Side-chain requirements for a minibinder against a Gemmatimonadota acyltransferase

This site posed a problem of mixed chemistry: a binder had to cover aliphatic and aromatic side chains, accommodate the charged groups among them, and find partners for exposed backbone. The target was a lysophospholipid acyltransferase family protein from Gemmatimonadota, and the design was a 74-residue minibinder. All structures here were computed, and each verdict on binding came from a score for the predicted interface, not from measurement.

Target sequence: MYQRLWAAGQPVVFVLWHGRLLSGTYQQRGNGLVALISQHRDGEYISQVVERWGFDTVRGSSTRGGASALRGLARAVRQGRSVVITPDGPQGPRERMKPGALLVAQMCGAPVIPVATGASRAWWVENRWDRFQIPKPFSRVRVAYGEPLHIPRGTDEAGLQLLAREVEARLGDLMAAVDAGS

Starting binder: SNKELLEFYSILGEQLSKKYPEGKKPKKKWKKKMKEDEEDDDDEDEEEKEKKYEKLGEKFLVKKIPKFMDFMAL

The predicted pose of the binder on its target:
């Protein structure tokens, strides 16, 4: 699905829940996606990891340095790069979409692609806000991609909130499908 | 493949060792086990291999990964 958009020269904005981001980065390794990394000094350690996994990075967050992060991601999209965002991070609430991903998509005219990943066997960190999933060794990591969602430039704040609820519903459906297949 | 997933974690384990230095580094134990498994062609040990990686992962990866990944993809 997204491969057809890439073949046509169209970069996309991938979104996935923060609790699934480890399996997500595994599935997307080596594809040259641009990931957003926190401005916290410890973000340098994770930047080096994701770069070795074949990602490029932009520093910032939706809650701190948000305008700079959005411009950096939009610049990457305008340069033909696809980006990946966890719209419920960095602090949640879990599976509740913040507007940053939709704003980047709107600014660039790029479609939003909901993504769900899962593992047949996983450790679950149950006491975290995101119920973080860690695929076990010898597990199968699965991925499901949703239909592209277009964000019209004229969409106002209320319209973006409605679209965010739609993306949340699509992510929920994709996760149910991935988890049932495990 | 499983080899790719283990290598994925080897890279992550290396950076966890830099950020959270300990007396013995989990990256070295993980890489040593992977080399031993590549040299050992005994299919009867597959479930035992699985359990050994699970013990290493619980001990070193699971405790540290979520906080480390909080800095990513926001």
């Amino acid at each position: 699905m997204y491969q057809r958009l890439w073949a046509a020269g169209q970069p996309v904005v991938f979104v996935l829940w923060h609790g699934r981001l480890l399996s997500g980065t595994y599935q997307q390794r080596g594809n040259g996606l641009v990931a957003l990394i926190s401005q916290h000094r410890d973000g340098e350690y994770i930047s080096q990891v994701v770069e070795r996994w074949g990602f490029d990075t932009v520093r910032g967050s939706s809650t701190r340095g948000g305008a700079s992060a959005l411009r950096g991601l939009a610049r990457a999209v305008r340069q033909g790069r696809s980006v990946v965002i966890t719209p419920d991070g960095p602090q949640g609430p879990r599976e509740r979409m913040k507007p940053g991903a939709l704003l980047v998509a709107q600014m660039c005219g790029a479609p939003v692609i909901p993504v769900a990943t899962g593992a047949s066997r996983a450790w679950w960190v149950e006491n975290r806000w995101d119920r973080f999933q860690i695929p076990k060794p010898f597990s199968r990591v699965r991925v499901a991609y949703g239909e592209p969602l277009h964000i019209p430039r004229g969409t106002d704040e209320a319209g973006l909130q409605l679209l965010a609820r739609e993306v949340e519903a699509r992510l929920g459906d994709l996760m149910a499908a991935v988890d049932a297949g495990s | 493949s499983n080899k790719e997933l283990l290598e994925f974690y080897s890279i992550l384990g290396e950076q966890l060792s830099k950020k959270y230095p300990e007396g013995k580094k989990p990256k070295k134990k993980w890489k040593k086990k992977m080399k031993e498994d590549e040299e050992d062609d005994d299919d009867e040990d597959e479930e035992e291999k699985e359990k050994k990686y699970e013990k290493l992962g619980e001990k070193f990866l699971v405790k540290k990964i979520p906080k480390f990944m909080d800095f990513m993809a926001l």

In the starting model, the binder's first helix lay against target residues L22, Y26, V49 and W53. Its second helix touched target P137, its third ran past target F138, W123 and F132, and its C-terminal end hydrogen-bonded to the target strand bearing L36 and S38. Each mutant was made from the current lead, the best design up to that point, and compared with it.

1. The triple mutant I11T, G57T, M72L ranked about level with the starting design, which remained the lead. Binder T11 kept target W53 but lost R52, while binder T57 only grazed the target. Binder L72 retained target L21, I37 and V50 but gave up T25 and I46. Elsewhere, some hydrogen bonds disappeared and new packing formed, so gains and losses may have offset each other.

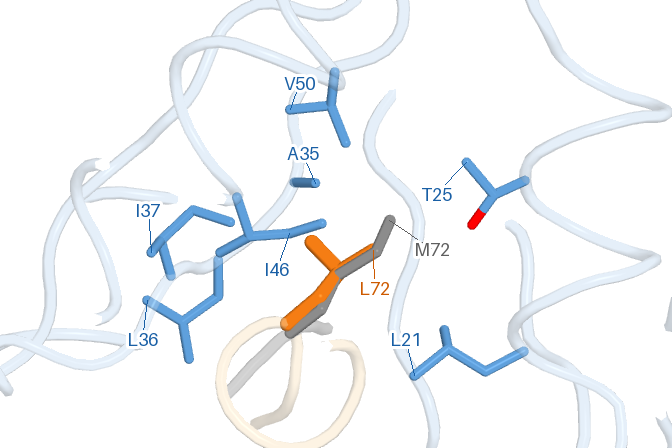
Binder mutation M72L among target L21, T25, I37, I46 and V50, with the old side chain in gray, the new one in orange and target residues in blue. Only one of the repeated predictions is pictured each time, with dashes for its possible hydrogen bonds; some don't hold up in repeat predictions, and the text doesn't count them.

2. Q15E was predicted to strengthen binding and was carried forward. In the first helix, the glutamine had hydrogen-bonded to target Q48 and rested against V49. Glutamate kept the V49 contact and exchanged the hydrogen bond for a salt bridge with target R52. Adding a complementary charge with almost no change in size probably accounted for the gain.

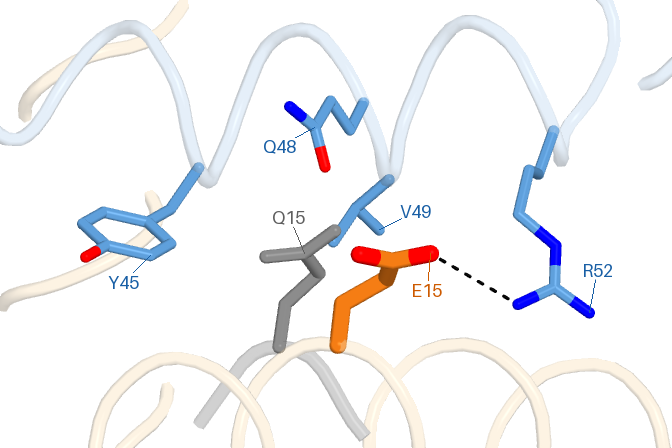
Binder mutation Q15E with target Y45, Q48, V49 and R52.

3. With N2V, computed binding went down sharply, and the mutation was dropped. Both side chains lay against target F138, but only asparagine could also hydrogen-bond to its backbone. That bond may have positioned the start of the first helix, since the nearby backbone hydrogen bond between binder L5 and target Y26 vanished too.

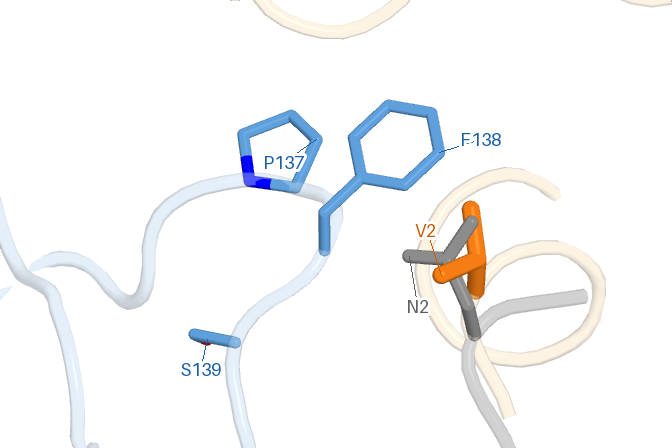
Binder mutation N2V beside target P137, F138 and S139.

4. Together, K49E, Y53W and D70Y ranked far lower than the current lead and were discarded. In the lead's third helix, K49 had brushed target F138, Y53 had covered target P137 and F138, and D70 had formed a salt bridge with target R128. The mutant could not be placed reliably on the target, and this result alone did not apportion the blame.

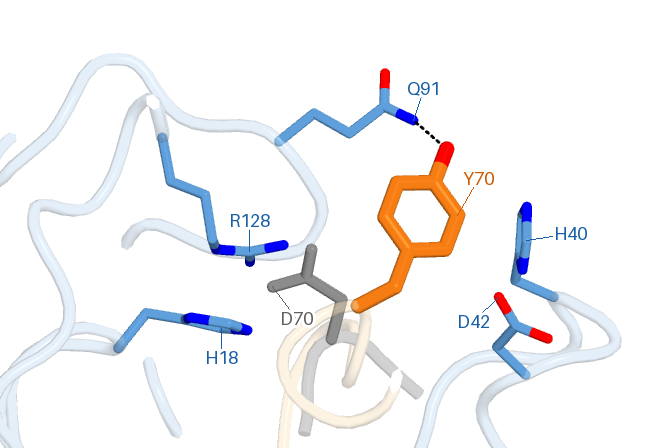
Binder mutation D70Y with target H18, H40, D42, Q91 and R128.

5. The combination of K19L, F71Y and A73L was predicted to be very damaging, so the lead stood. Binder K19 had paired with target D42, while binder F71 and A73 had made backbone hydrogen bonds to target S38 and L36, respectively. No dependable model of the new complex emerged. Removing the charge or crowding the strand pairing could each have contributed.

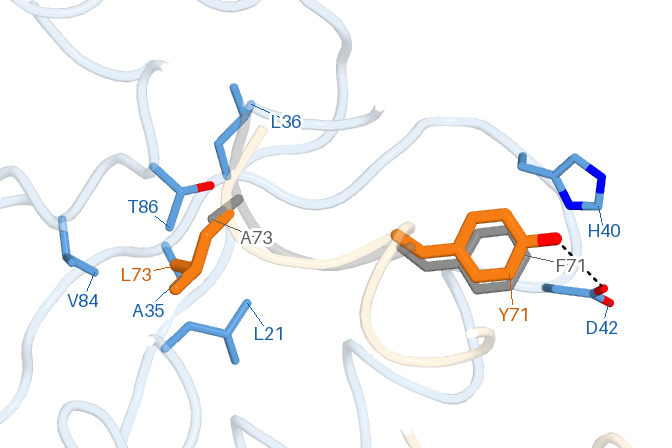
Binder mutations F71Y and A73L near target L21, L36, H40, D42 and T86.

6. W30F was far inferior by the score and was not kept. The tryptophan had provided the second helix's contact with target P137, and the mutant's binding geometry was uncertain. Proline rings sit well against broad aromatic faces, so the smaller phenyl ring may have covered this one too poorly or supported the binder's own fold less well.

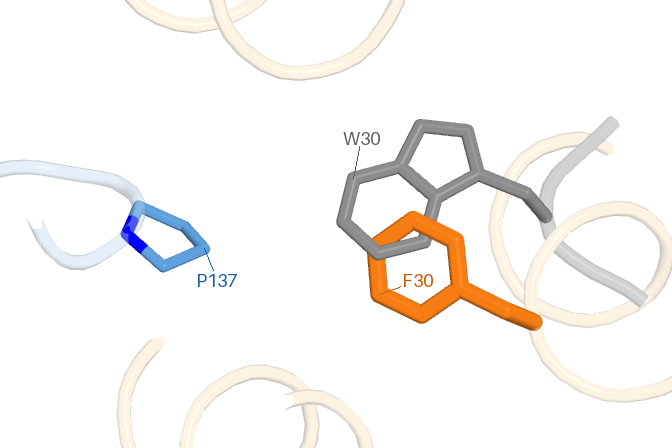
Binder mutation W30F next to target P137.

7. F8L was predicted to weaken binding greatly and was rejected. From the first helix, the phenylalanine had fitted among target L22, T25, Y26 and W53, with a backbone hydrogen bond to W53. Leucine gave no trustworthy arrangement of the two chains, suggesting that hydrophobicity alone could not replace a flat ring in this partly aromatic pocket.

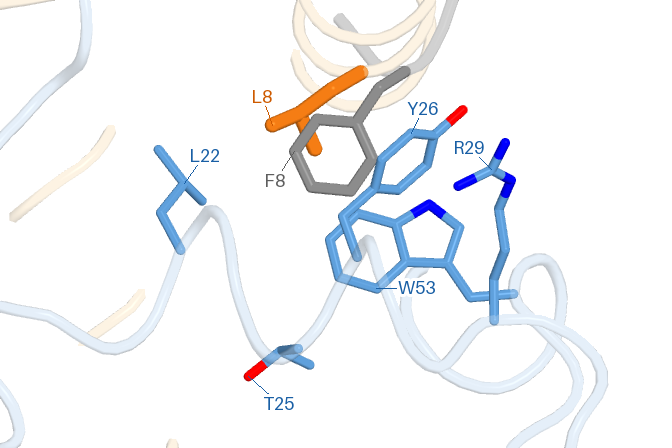
Binder mutation F8L among target L22, T25, Y26, R29 and W53.

8. D70Y, this time alone, ranked far lower and was set aside. Tyrosine could not reproduce the aspartate's salt bridge to target R128, and the binder's position became uncertain. The bridge apparently mattered more than any repulsion from nearby target D130. This mutation was sufficient for a large loss like that of the fourth mutant, although that did not clear the other two mutations there.

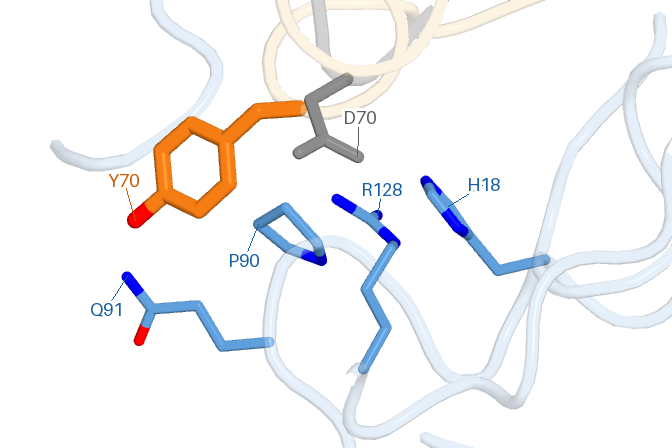
Binder mutation D70Y, superimposed on the earlier design's pose, with target H18, P90, Q91 and R128.

9. Under P66K, computed binding went down steeply, leaving the lead unchanged. The proline, in the third helix, had nestled among target V125, R128, F132 and I134. There was no reliable mutant complex to inspect, but a long, positive side chain seemed a poor match for a mostly nonpolar patch bordered by arginine. Proline may also have shaped the helix here.

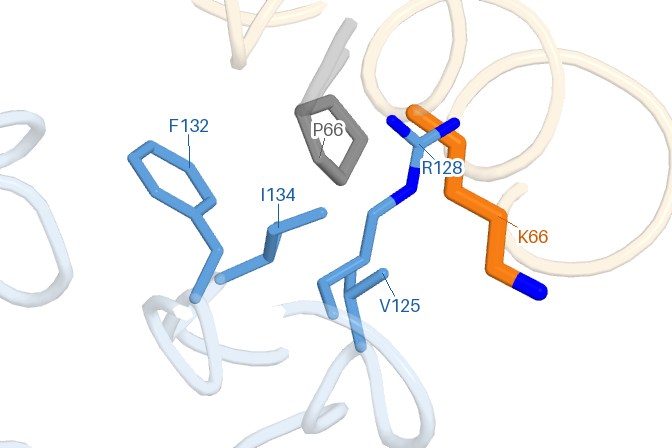
Binder mutation P66K with target V125, R128, F132 and I134.

10. Y9F was predicted to be severely damaging and went no further. The tyrosine had leaned on target L22 and hydrogen-bonded to the backbone of target P135. Phenylalanine lacks only the hydroxyl, yet the mutant had no convincing placement, which pointed to that hydrogen bond as an important anchor for the first helix.

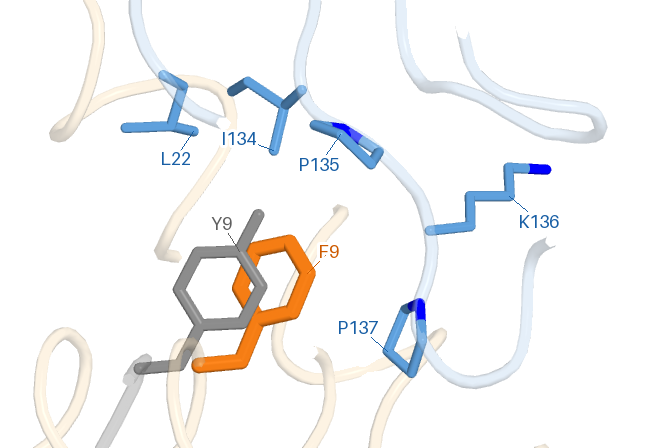
Binder mutation Y9F near target L22, I134, P135, K136 and P137.

11. E50L ranked far below the current lead and was abandoned. The glutamate, in the third helix, had simply packed against target F138, something leucine might also have done. The mutant could not be positioned with confidence, and the contacts did not explain so large a loss.

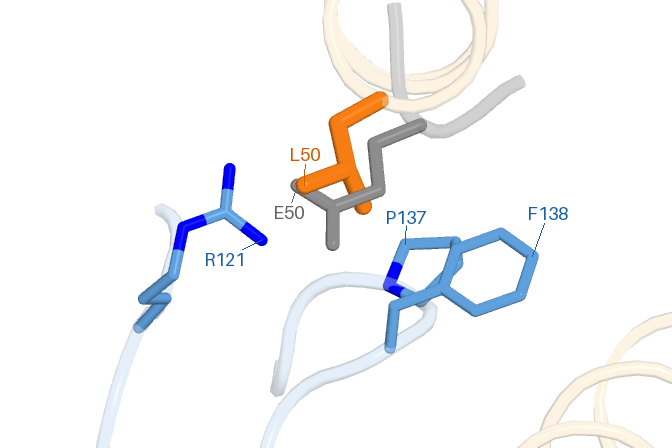
Binder mutation E50L beside target R121, P137 and F138.

12. The mutant carrying G13F, E15I and E50R was far superior by the score and became the current lead. Binder position 13 made no consistent target contact before or after. Binder I15 gave up the salt bridge to target R52 but spread across Y45, Q48 and V49, and binder I11 now reached target V49 as well. Binder R50 kept target F138 and also lay against target R121, despite their like charges. Broader nonpolar coverage of the target helix was a plausible source of the gain, but none of these mutations was tested alone.

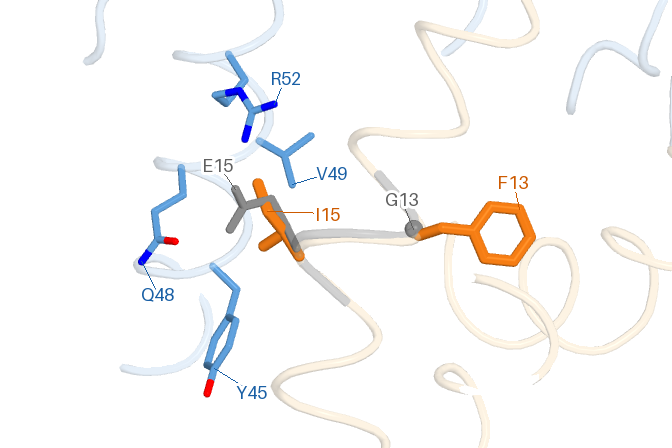
Binder mutations E15I and G13F with target Y45, Q48, V49 and R52.

13. K33Y left computed binding essentially unchanged and was not adopted. Neither lysine nor tyrosine at this second-helix position held a steady contact with the target, consistent with a neutral result. Elsewhere, binder E4 lost its packing against target Y26, and binder P66 against target V125, at no evident cost.

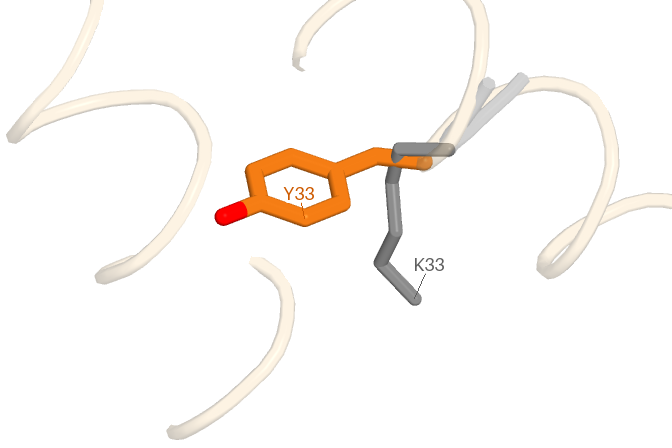
Binder mutation K33Y, with no target residue near enough to be drawn.

14. A73K was predicted to be tolerated, ranking about the same, and the lead kept its alanine. In the C-terminal loop, that alanine now touched only target P90. Lysine preserved this contact, added packing against target L36 and S38, and made a backbone-to-backbone hydrogen bond with L36. Binder S1 and P66 meanwhile lost contacts with target Y26 and V125, so richer local interactions brought no overall advantage.

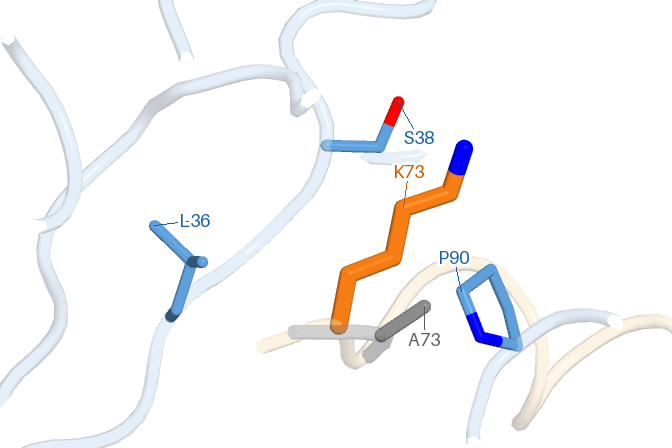
Binder mutation A73K alongside target L36, S38 and P90.

15. P26V ranked higher and was taken into the current lead. Neither residue at this second-helix position engaged the target consistently, so the effect was presumably indirect. Binder L61 gained packing against target W123 and I134, while binder V62 let go of I134, and binder S1 and I11 lost contacts with target Y26 and V49. Releasing proline's backbone constraint may have let the helices settle differently, though the contacts did not establish this.

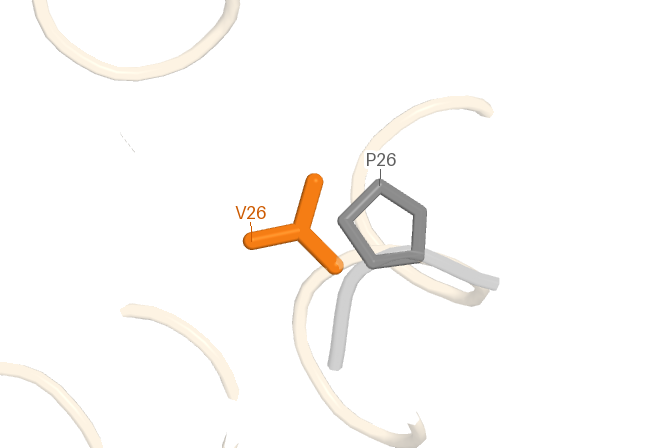
Binder mutation P26V, with no target residue within drawing distance.

16. F8I was predicted to weaken binding, and phenylalanine stayed. Isoleucine still touched target Y26 and W53 and newly reached R29, but it lost target L22 and T25 and the backbone hydrogen bond to W53. The penalty was milder than for F8L, which had been made in an earlier lead. Both results suggested that a branched aliphatic side chain could not span the pocket as the ring did.

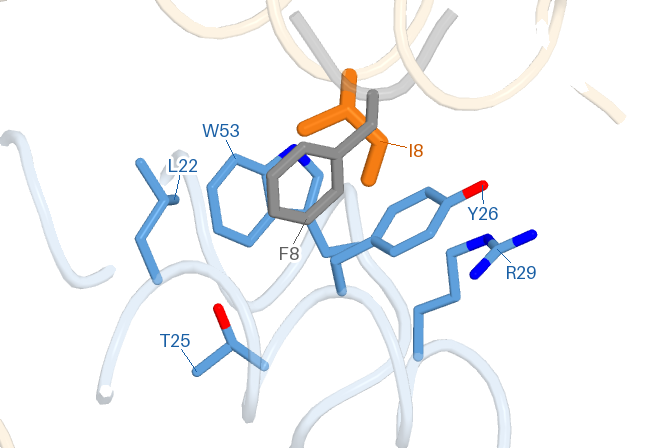
Binder mutation F8I among target L22, T25, Y26, R29 and W53.

17. V62I was about equal to the current lead by the score and was not retained. Both side chains rested on target W123, so the extra carbon found no new partner. Binder I65 gained contact with target L22 while binder A73 lost target G89 and P90, with little net effect.

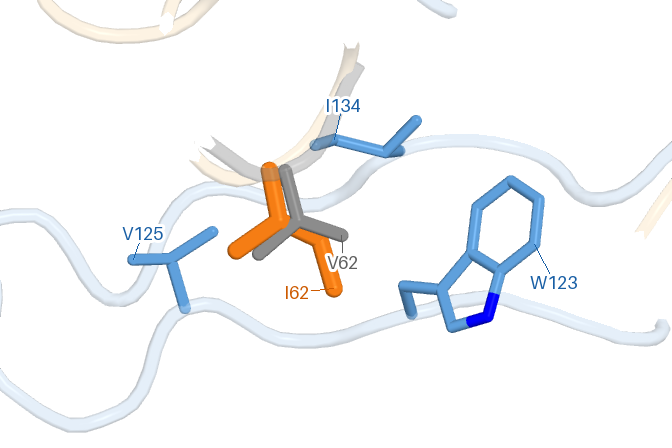
Binder mutation V62I near target W123, V125 and I134.

18. With E14W, V62S and P66V combined, computed binding went down a long way, and the lead was kept. Binder E14 had formed a salt bridge with target R52, binder V62 had touched target W123, and binder P66 had occupied the patch around target F132. The mutant complex was too uncertain to interpret. The result was compatible with the sensitivity seen in P66K, but the lost charge or the polar serine could also have been responsible.

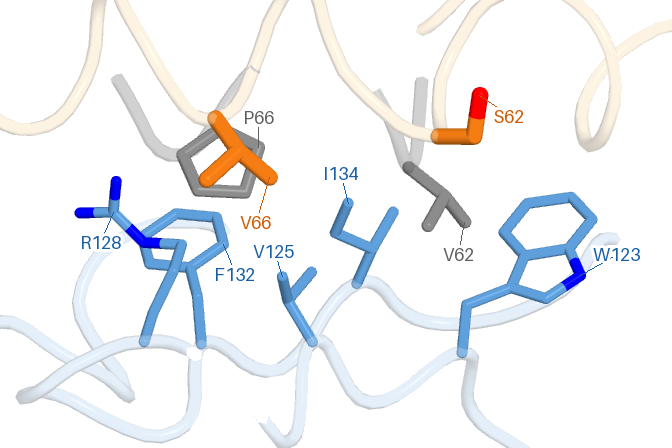
Binder mutations P66V and V62S with target W123, V125, R128, F132 and I134.

The best design overall was the fifteenth mutant, which differed from the start by G13F, Q15I (by way of glutamate), P26V and E50R. It ranked far higher than the starting binder, and its interface was predicted with confidence.

Final binder: SNKELLEFYSILFEILSKKYPEGKKVKKKWKKKMKEDEEDDDDEDEEEKRKKYEKLGEKFLVKKIPKFMDFMAL

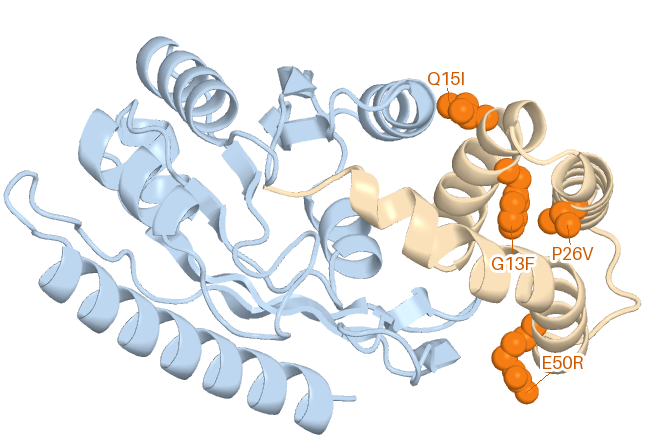
The whole final complex, with the target in pale blue, the binder in pale orange and the side chains that differ from the start as orange spheres.

For this target, the predictions favored well-fitted rings supported by specific polar bonds. In the binder's first helix, that meant F8 in the pocket between target L22 and W53, with the N2 amide and Y9 hydroxyl available to target backbone, although the N2 hydrogen bond was absent from the final model. Farther along, they favored binder W30 against target P137, compact P66 beside target F132, and acidic D70 opposite target R128.

Binder position 15 ranked higher with glutamate than with glutamine, and the best designs had isoleucine there in company with F13 and R50. Position 50 carried a long, charged side chain in every lead, and valine was preferred to proline at position 26, away from the interface. Positions 33, 62 and 73 accepted the single substitutions tried without benefit. The predictions argued against aliphatic residues at position 8, a smaller ring at 30, leucine at 50, lysine at 66, and removal of the amide, hydroxyl or carboxylate at 2, 9 or 70, however conservative the exchange looked.